Editing a nanobody against an SRPBCC family protein

The binder covers a surface of helices, strands and loops on an SRPBCC family protein from Alphaproteobacteria, where aromatic and aliphatic side chains lie among polar and acidic ones. Nothing here is measured in a lab: structures and outcomes alike are computed predictions.

Target sequence: MKHADMDAYGVVEAPNVVRFERLLPGPAERIWSYLTEADKRCQWLAGGAMEERVGGAAQLVFRHADFTDETPPDQYREMNENGFVSEGRILEWDPPRVLAMTWPGEGEGSEVRFELFPEGDRVLLVVTHSRLAGRGEMANVSGGWHAHLAVLDAVLSGRPVPPFWARITALEAEYEQRFSQT

Starting nanobody: QVQLQESGGGLVQAGGSLRLSCAASGHTFKGLQFGWFRQAPGKEREFVGAIVGYFGLKSYADSVKDRFTISRDNAKNTVYLEMNNLKPEDTAVYYCAANEEVSSRPSEPEGYDYWGQGTQVTVSS

The two are predicted to dock like this:
Amino acid sequence: MKHADMDAYGVVEAPNVVRFERLLPGPAERIWSYLTEADKRCQWLAGGAMEERVGGAAQLVFRHADFTDETPPDQYREMNENGFVSEGRILEWDPPRVLAMTWPGEGEGSEVRFELFPEGDRVLLVVTHSRLAGRGEMANVSGGWHAHLAVLDAVLSGRPVPPFWARITALEAEYEQRFSQT
Amino acid sequence: QVQLQESGGGLVQAGGSLRLSCAASGHTFKGLQFGWFRQAPGKEREFVGAIVGYFGLKSYADSVKDRFTISRDNAKNTVYLEMNNLKPEDTAVYYCAANEEVSSRPSEPEGYDYWGQGTQVTVSS
Repeated sequence: MKHADMDAYGVVEAPNVVRFERLLPGPAERIWSYLTEADKRCQWLAGGAMEERVGGAAQLVFRHADFTDETPPDQYREMNENGFVSEGRILEWDPPRVLAMTWPGEGEGSEVRFELFPEGDRVLLVVTHSRLAGRGEMANVSGGWHAHLAVLDAVLSGRPVPPFWARITALEAEYEQRFSQT
Repeated sequence: QVQLQESGGGLVQAGGSLRLSCAASGHTFKGLQFGWFRQAPGKEREFVGAIVGYFGLKSYADSVKDRFTISRDNAKNTVYLEMNNLKPEDTAVYYCAANEEVSSRPSEPEGYDYWGQGTQVTVSS
């Protein structure tokens, strides 16, 4: 069984739920800091501050210029340079094992859960994105997770950041095709 | 060029629910940013929420963020606004808007090039 490859595809775990698994360099406390600390999280996903408690605010600032020098597609130029601010709420905070939050919004949107399982000197990261509105949104977030998690793995491993913008449109289309079969 | 048509408005009792639809036609649907705005008589147009074609990201005005949900169905070229626990203050004409570039400030109406004609929502007390 293919397990935790940086290019492993996310899967539909249940209706309206997608799951990604990645086997990353440890220790879990380091990966935790890349999920929760703005200066580290912006290197692969998004900046913004988190209040470290259940019910705390989770601000995510999606500014891709923080981690890539690629020219974005025209439609993402402004977000790439200036950021898109997403406001959410912490649902679970159990360091260094579990982080969950709304995605985005205060209650009626989707939810994402990051879970860390130490496996020797490696750590299995499980990302579960639930309460998705339908197949289109599932494909959209899966393309995003796939591309962003590849950046995370590269950063944690000391490797150059892989192409992000060059891949993301193709990844979304691939997930649309994969999810149309389920 | 994008054309937008809202539907689903009507009269509803306070505490009730409605779902608005915004059908998009024209050259392209995928990758557009969609916004919902509303305008009550004598007031300026007010941001309700936005959905971008990136990573499931959405934005909501504080007054609605626990009660309203935006979604999109690319197969039907349609954006939805699910409105729950409606209040008389939600009475307005609701407009769907779209733009080809994702804006870092989705609450600004000037950032949207395409607008629908609006659908009336009336919430009785």

Residues are numbered sequentially along each chain, not by an antibody scheme. All edits are in the binder. Each candidate is built on and compared with the reference, the best design so far, which is initially the starting nanobody.

1. Q: Is the L32V, E100K candidate predicted to bind less or more avidly than the reference? A: About equally, so the reference stays. In CDR1, V32 settles against target Q75, where leucine makes no steady contact. CDR3 position 100 only grazes that residue with either charge, which may explain why the reversal is tolerated.

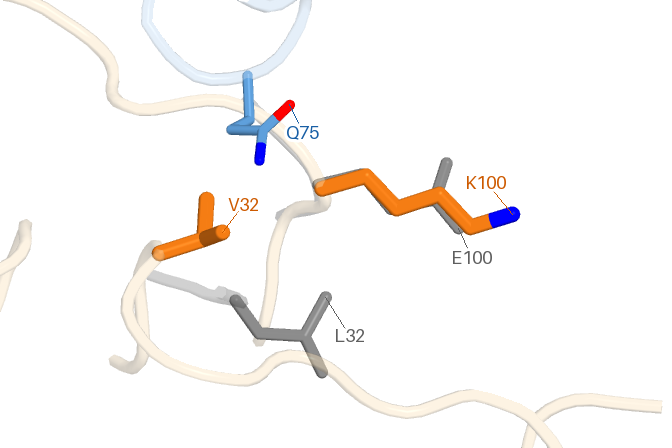
L32V and E100K near target Q75, with old side chains gray, new ones orange and target residues blue. Only one of the repeated predictions is pictured each time, with dashes for its possible hydrogen bonds; the discussion ignores those that don't recur across predictions.

2. Q: How do Y54F and V102P affect predicted recognition of the target? A: It suffers greatly, and both are dropped. In CDR2, F54 lacks the hydroxyl that bonds to target H64 and H148. In CDR3, P102 loses the backbone hydrogen bond with target Q75 and the packing on Y76 and M79. Proline has no amide hydrogen to donate, a plausible cause, but neither edit is tested alone.

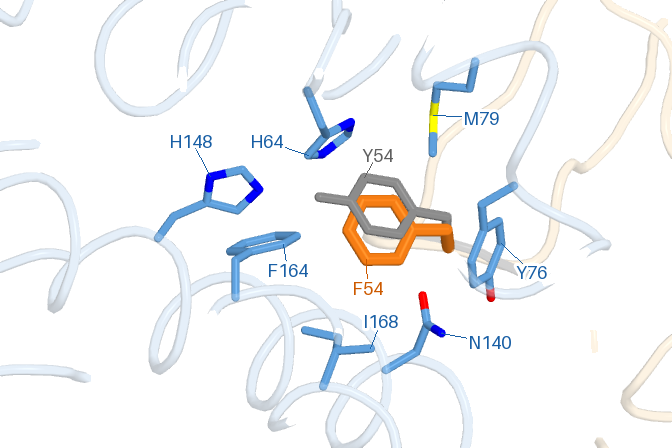
Y54F among target H64, Y76, M79 and H148.

3. Q: Would you expect G53N and E101K to loosen the binder's hold? A: No, the predicted hold is about unchanged, and neither is kept. N53 retains glycine's backbone bonds to target Y76 and N140. K101 trades contact with target E78 for a salt bridge to D74, but sits near the like-charged R77, so gains and losses may cancel.

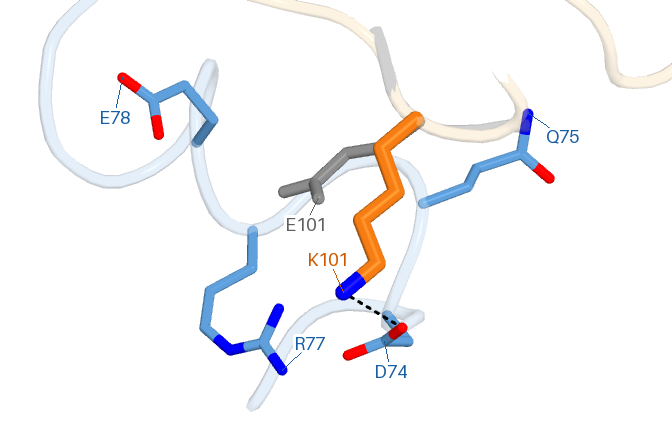
E101K beside target D74, Q75, R77 and E78.

4. Q: What do V52M and V102Y do to predicted affinity? A: Nothing discernible, so the reference stands. M52 still rests on target F84 and also reaches M79. Y102 gives up M79 but keeps its contact with target Y76 and its backbone bond with Q75, suggesting that this position can accommodate a ring.

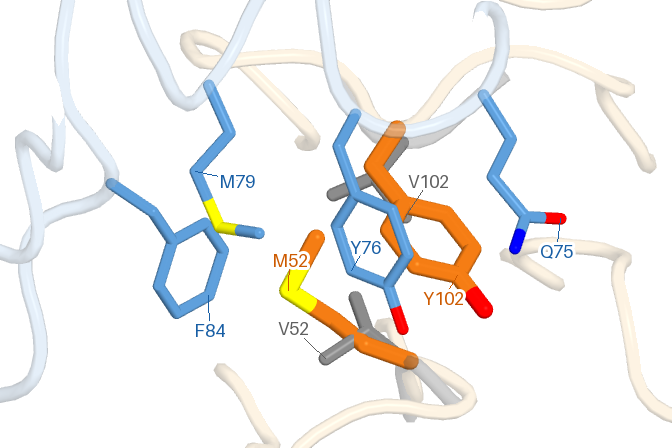
V102Y and V52M with target Q75, Y76, M79 and F84.

5. Q: Is predicted binding preserved, improved or reduced following F55Y and E100I? A: Sharply reduced, and both are discarded. Binder F55 fills a largely hydrophobic pocket. Y55 gains a hydrogen bond to target H148 but loses packing on L45, W103, V141 and W145. Position 100 remains peripheral, so the likelier cause is a hydroxyl that suits the pocket poorly.

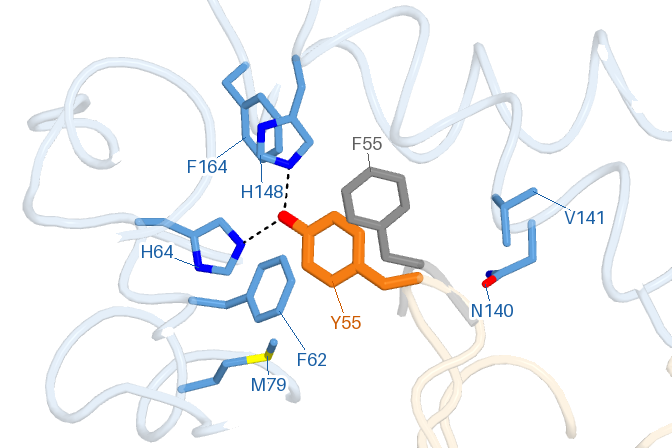
F55Y among target F62, N140, V141 and H148.

6. Q: Is the effect of Y54I and G56Y on predicted affinity positive, negative or null? A: Positive, and this candidate becomes the reference. I54 gives up the hydrogen bonds to target H64 and H148 but still packs against Y76, M79, W165 and I168. Y56 keeps the backbone bond to target N140 and lays a side chain on E137 and N140, where glycine has none. Either edit could supply the gain. The histidine bonds appear dispensable, which points toward proline in candidate 2.

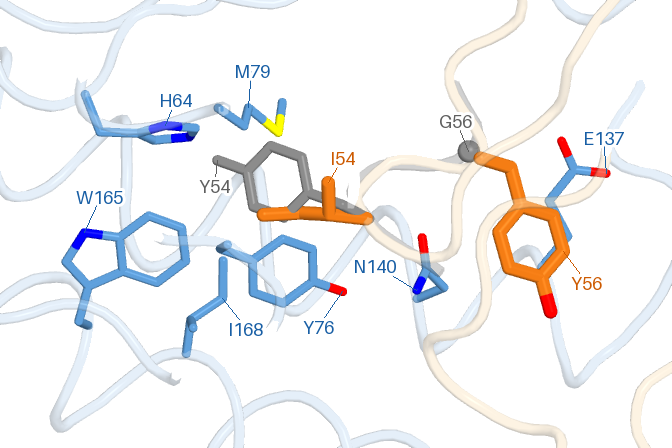
Y54I and G56Y with target Y76, M79, E137, N140, W165 and I168.

7. Q: With G53H and V102R, is the binder predicted to hold the target less or more avidly? A: Far less avidly, so neither carries forward. H53 adds hydrogen bonds to target N140 and E172, while binder Y56 loses its backbone bond to N140. R102 loses the backbone bond with target Q75 and the packing on Y76 and M79. A charged side chain probably suits that nonpolar patch badly, though histidine may share the blame.

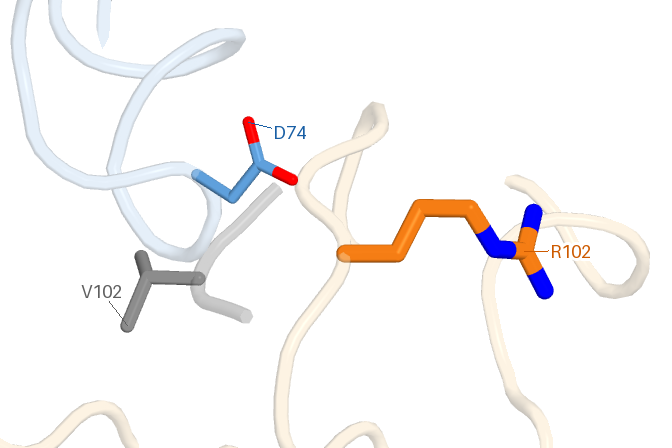
V102R near target D74, with the old binder laid onto the new pose.

8. Q: What happens to predicted recognition with G31A and V102I? A: It looks essentially the same, and the reference stays. In CDR1, A31 loses glycine's faint contact with target Q75. I102, branched and nonpolar like valine, preserves the backbone bond and packing while extending to target F84. Binder K30 loses its salt bridge to target E176 at no evident net cost.

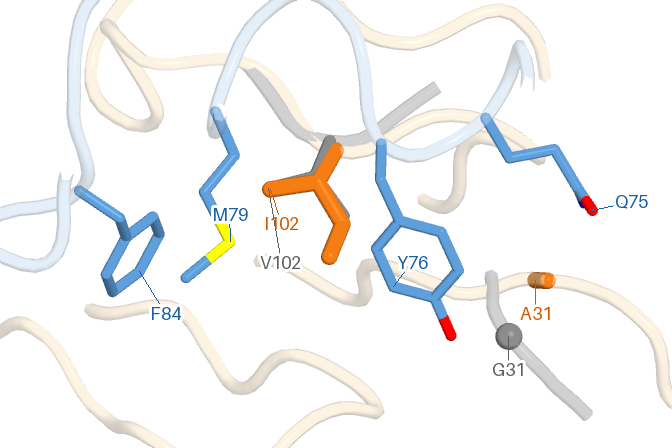
V102I and G31A with target Q75, Y76, M79 and F84.

9. Q: Would you expect I54E and Y56F to loosen the hold? A: No, the modelled hold is much the same, and neither is adopted. E54 exchanges packing on target M79, W165 and I168 for hydrogen bonds to H64 and H148, so this site seems to accept either chemistry. F56 reproduces tyrosine's contacts, suggesting that the hydroxyl adds little.

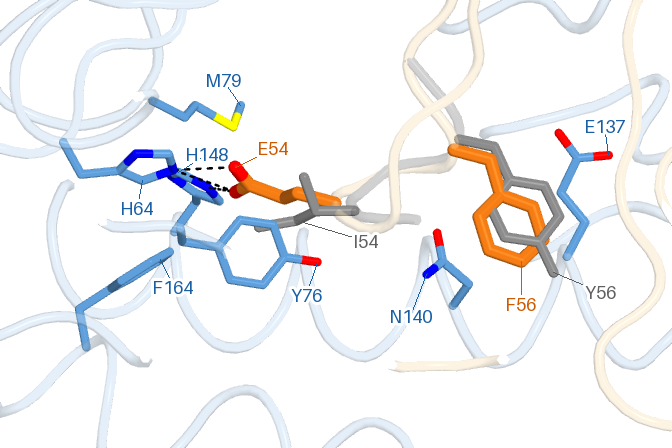
I54E and Y56F with target H64, Y76, E137, N140 and H148.

10. Q: How does predicted affinity respond to G31W and K58L? A: It decreases steeply, and both are dropped. W31 puts a bulky ring against target Y76 and T169. In CDR2, L58 still touches target P104 but loses the backbone bond to S86. These modest contact changes do not explain so large a fall or show which edit causes it.

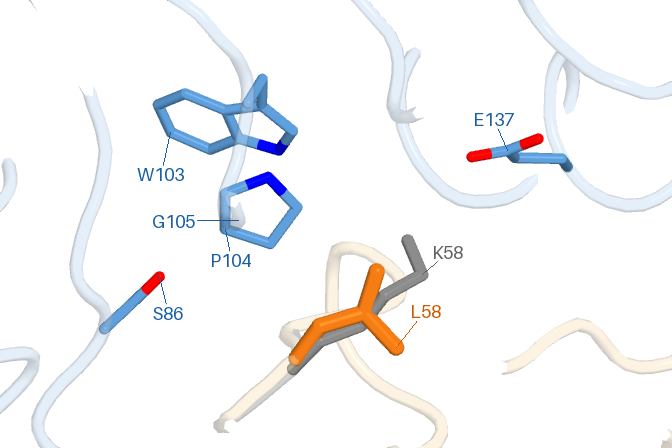
K58L near target S86, W103, P104 and G105.

11. Q: Is predicted binding preserved, improved or reduced after K30S and F55R? A: Greatly reduced, so the reference stands. The candidate cannot be placed reliably on the target, leaving its contacts unknown. Serine cannot form K30's salt bridge to target E176, but the larger cost is probably a charged arginine facing the hydrophobic pocket around target W103, V141 and W145.

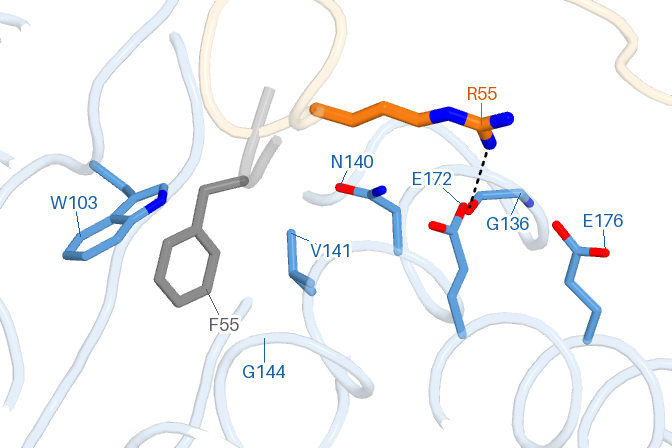
F55R with target W103, N140, V141 and G144.

12. Q: Is the predicted effect of Y56N and L57V positive, negative or null? A: Null, and neither is kept. N56 retains the backbone bond to target N140 and packs against E137 and V141, so a ring appears optional here. V57, smaller than leucine but still hydrophobic, stays against target F62 and F84.

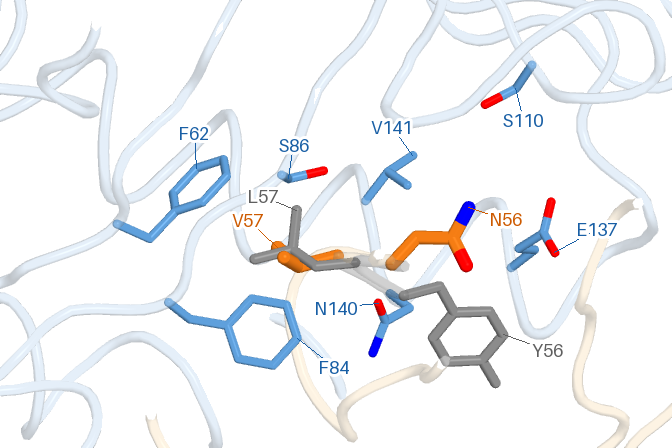
Y56N and L57V with target F62, F84, E137, N140 and V141.

13. Q: Is the F55M, K58T candidate predicted to bind less or more avidly? A: More avidly, and it becomes the reference. M55 keeps the backbone bonds to target W103 and N140 and packs on W103, V141, G144 and W145, while losing L45, F62 and H148. T58 retains the backbone bond to target S86 and adds a hydrogen bond to the backbone of P104. Methionine's flexible, nonpolar chain may fit the pocket well and threonine's hydroxyl may secure the adjoining loop, but their contributions cannot be separated.

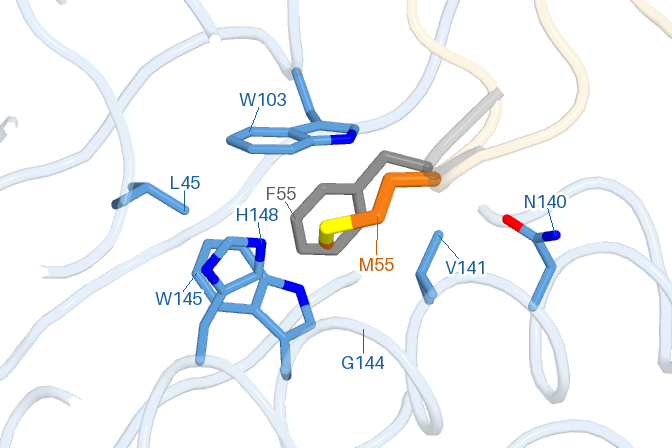
F55M among target L45, W103, V141, G144, W145 and H148.

14. Q: How do S59D and S104G affect predicted recognition? A: It suffers badly, and both are discarded. Binder S59 rests on target F84, whereas D59 barely reaches it. In CDR3, G104 keeps the backbone bond to target E78 but loses serine's side-chain bond to it and the contact with N82. Either a charge beside the aromatic ring or the missing hydroxyl could be responsible.

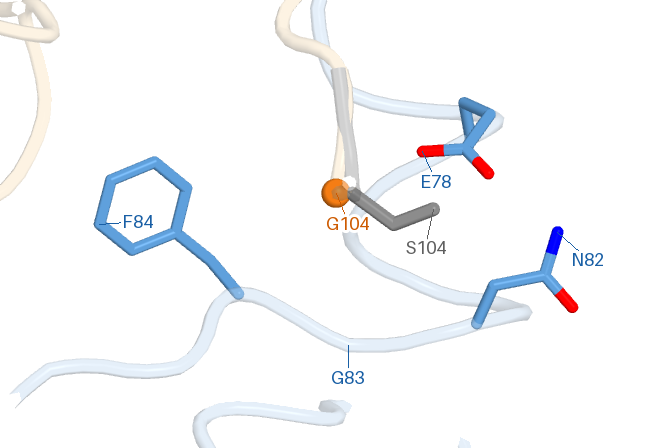
S104G beside target E78, N82, G83 and F84.

15. Q: Would you expect K30S and E101K to loosen the hold? A: No, the computed hold barely changes, and the reference stays. S30 loses the salt bridge to target E176, while K101 again pairs with target D74 near R77. Unless these changes offset each other, the K30 bridge matters little, which supports arginine as the main problem in candidate 11.

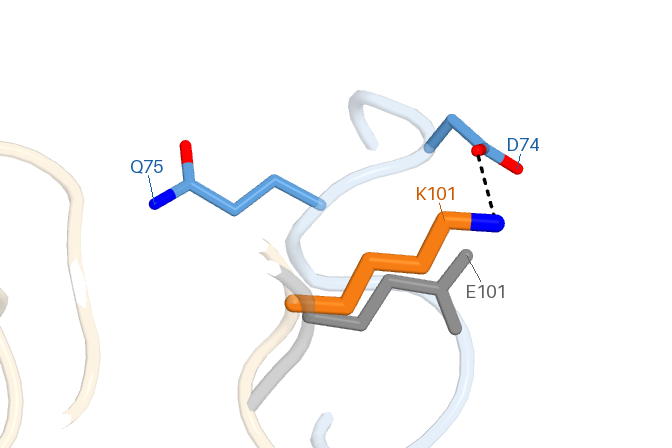
E101K beside target D74 and Q75.

16. Q: What is the effect of K30P and L57K on predicted affinity? A: A large decrease, so neither is kept. P30 loses the seemingly expendable bridge to target E176. K57 still lies against target F62 and F84 but no longer packs on W103 and P104. A charge among these rings is the likely cost, although proline could also distort CDR1.

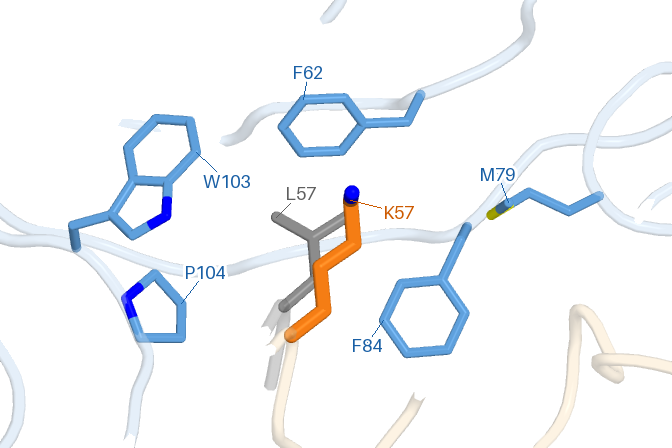
L57K among target F62, F84, W103 and P104.

17. Q: Is predicted binding preserved, improved or reduced following Y56T and L57S? A: Reduced, and the reference stands. T56 makes hydrogen bonds to target W103 and N140. S57 keeps contact with target F84 but loses F62, W103 and P104, and binder T58 loses its bond to target S86. Since position 56 tolerates polar asparagine, the lost hydrophobic packing at 57 is the likelier cause.

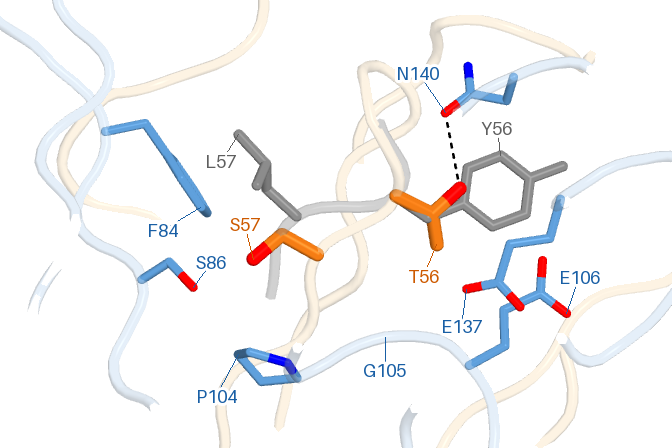
Y56T and L57S with target F84, S86, P104, E106, E137 and N140.

The best design overall is candidate 13, carrying Y54I, F55M, G56Y and K58T. It has a confidently modelled interface and is predicted to bind far better than the starting nanobody.

Final sequence: QVQLQESGGGLVQAGGSLRLSCAASGHTFKGLQFGWFRQAPGKEREFVGAIVGIMYLTSYADSVKDRFTISRDNAKNTVYLEMNNLKPEDTAVYYCAANEEVSSRPSEPEGYDYWGQGTQVTVSS

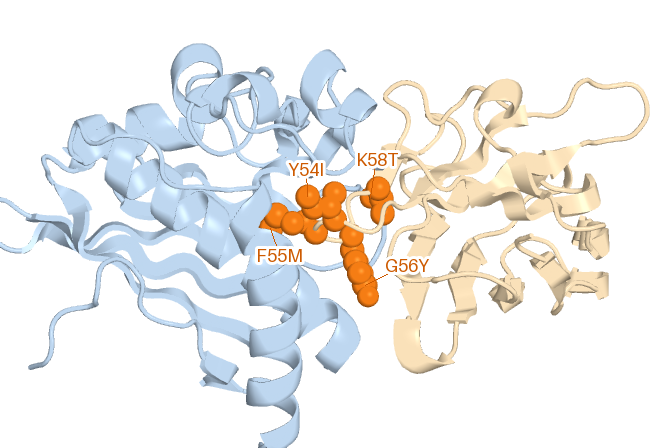
The final complex, with the target pale blue, the binder pale orange and side chains that differ from the start as orange spheres.

The predictions favor an interface centered on CDR2, though paired edits make each preference an inference. Binder position 55 wants a nonpolar side chain, methionine or phenylalanine, against target W103, V141 and W145, and 57 wants leucine or valine against target F62 and F84. Isoleucine at 54, tyrosine at 56 and threonine at 58 belong to the best combination, with 54 and 56 also accepting polar alternatives. In CDR3, position 102 suits valine, isoleucine or tyrosine, which preserve packing on target Y76 and the backbone bond with Q75. Serines at binder 59 and 104 are best retained, while charge changes at 30 and 101 seem to matter little.

The predictions argue against tyrosine or arginine at 55, lysine or serine at 57, and proline or arginine at 102. Tryptophan at 31 together with leucine at 58 is also best avoided.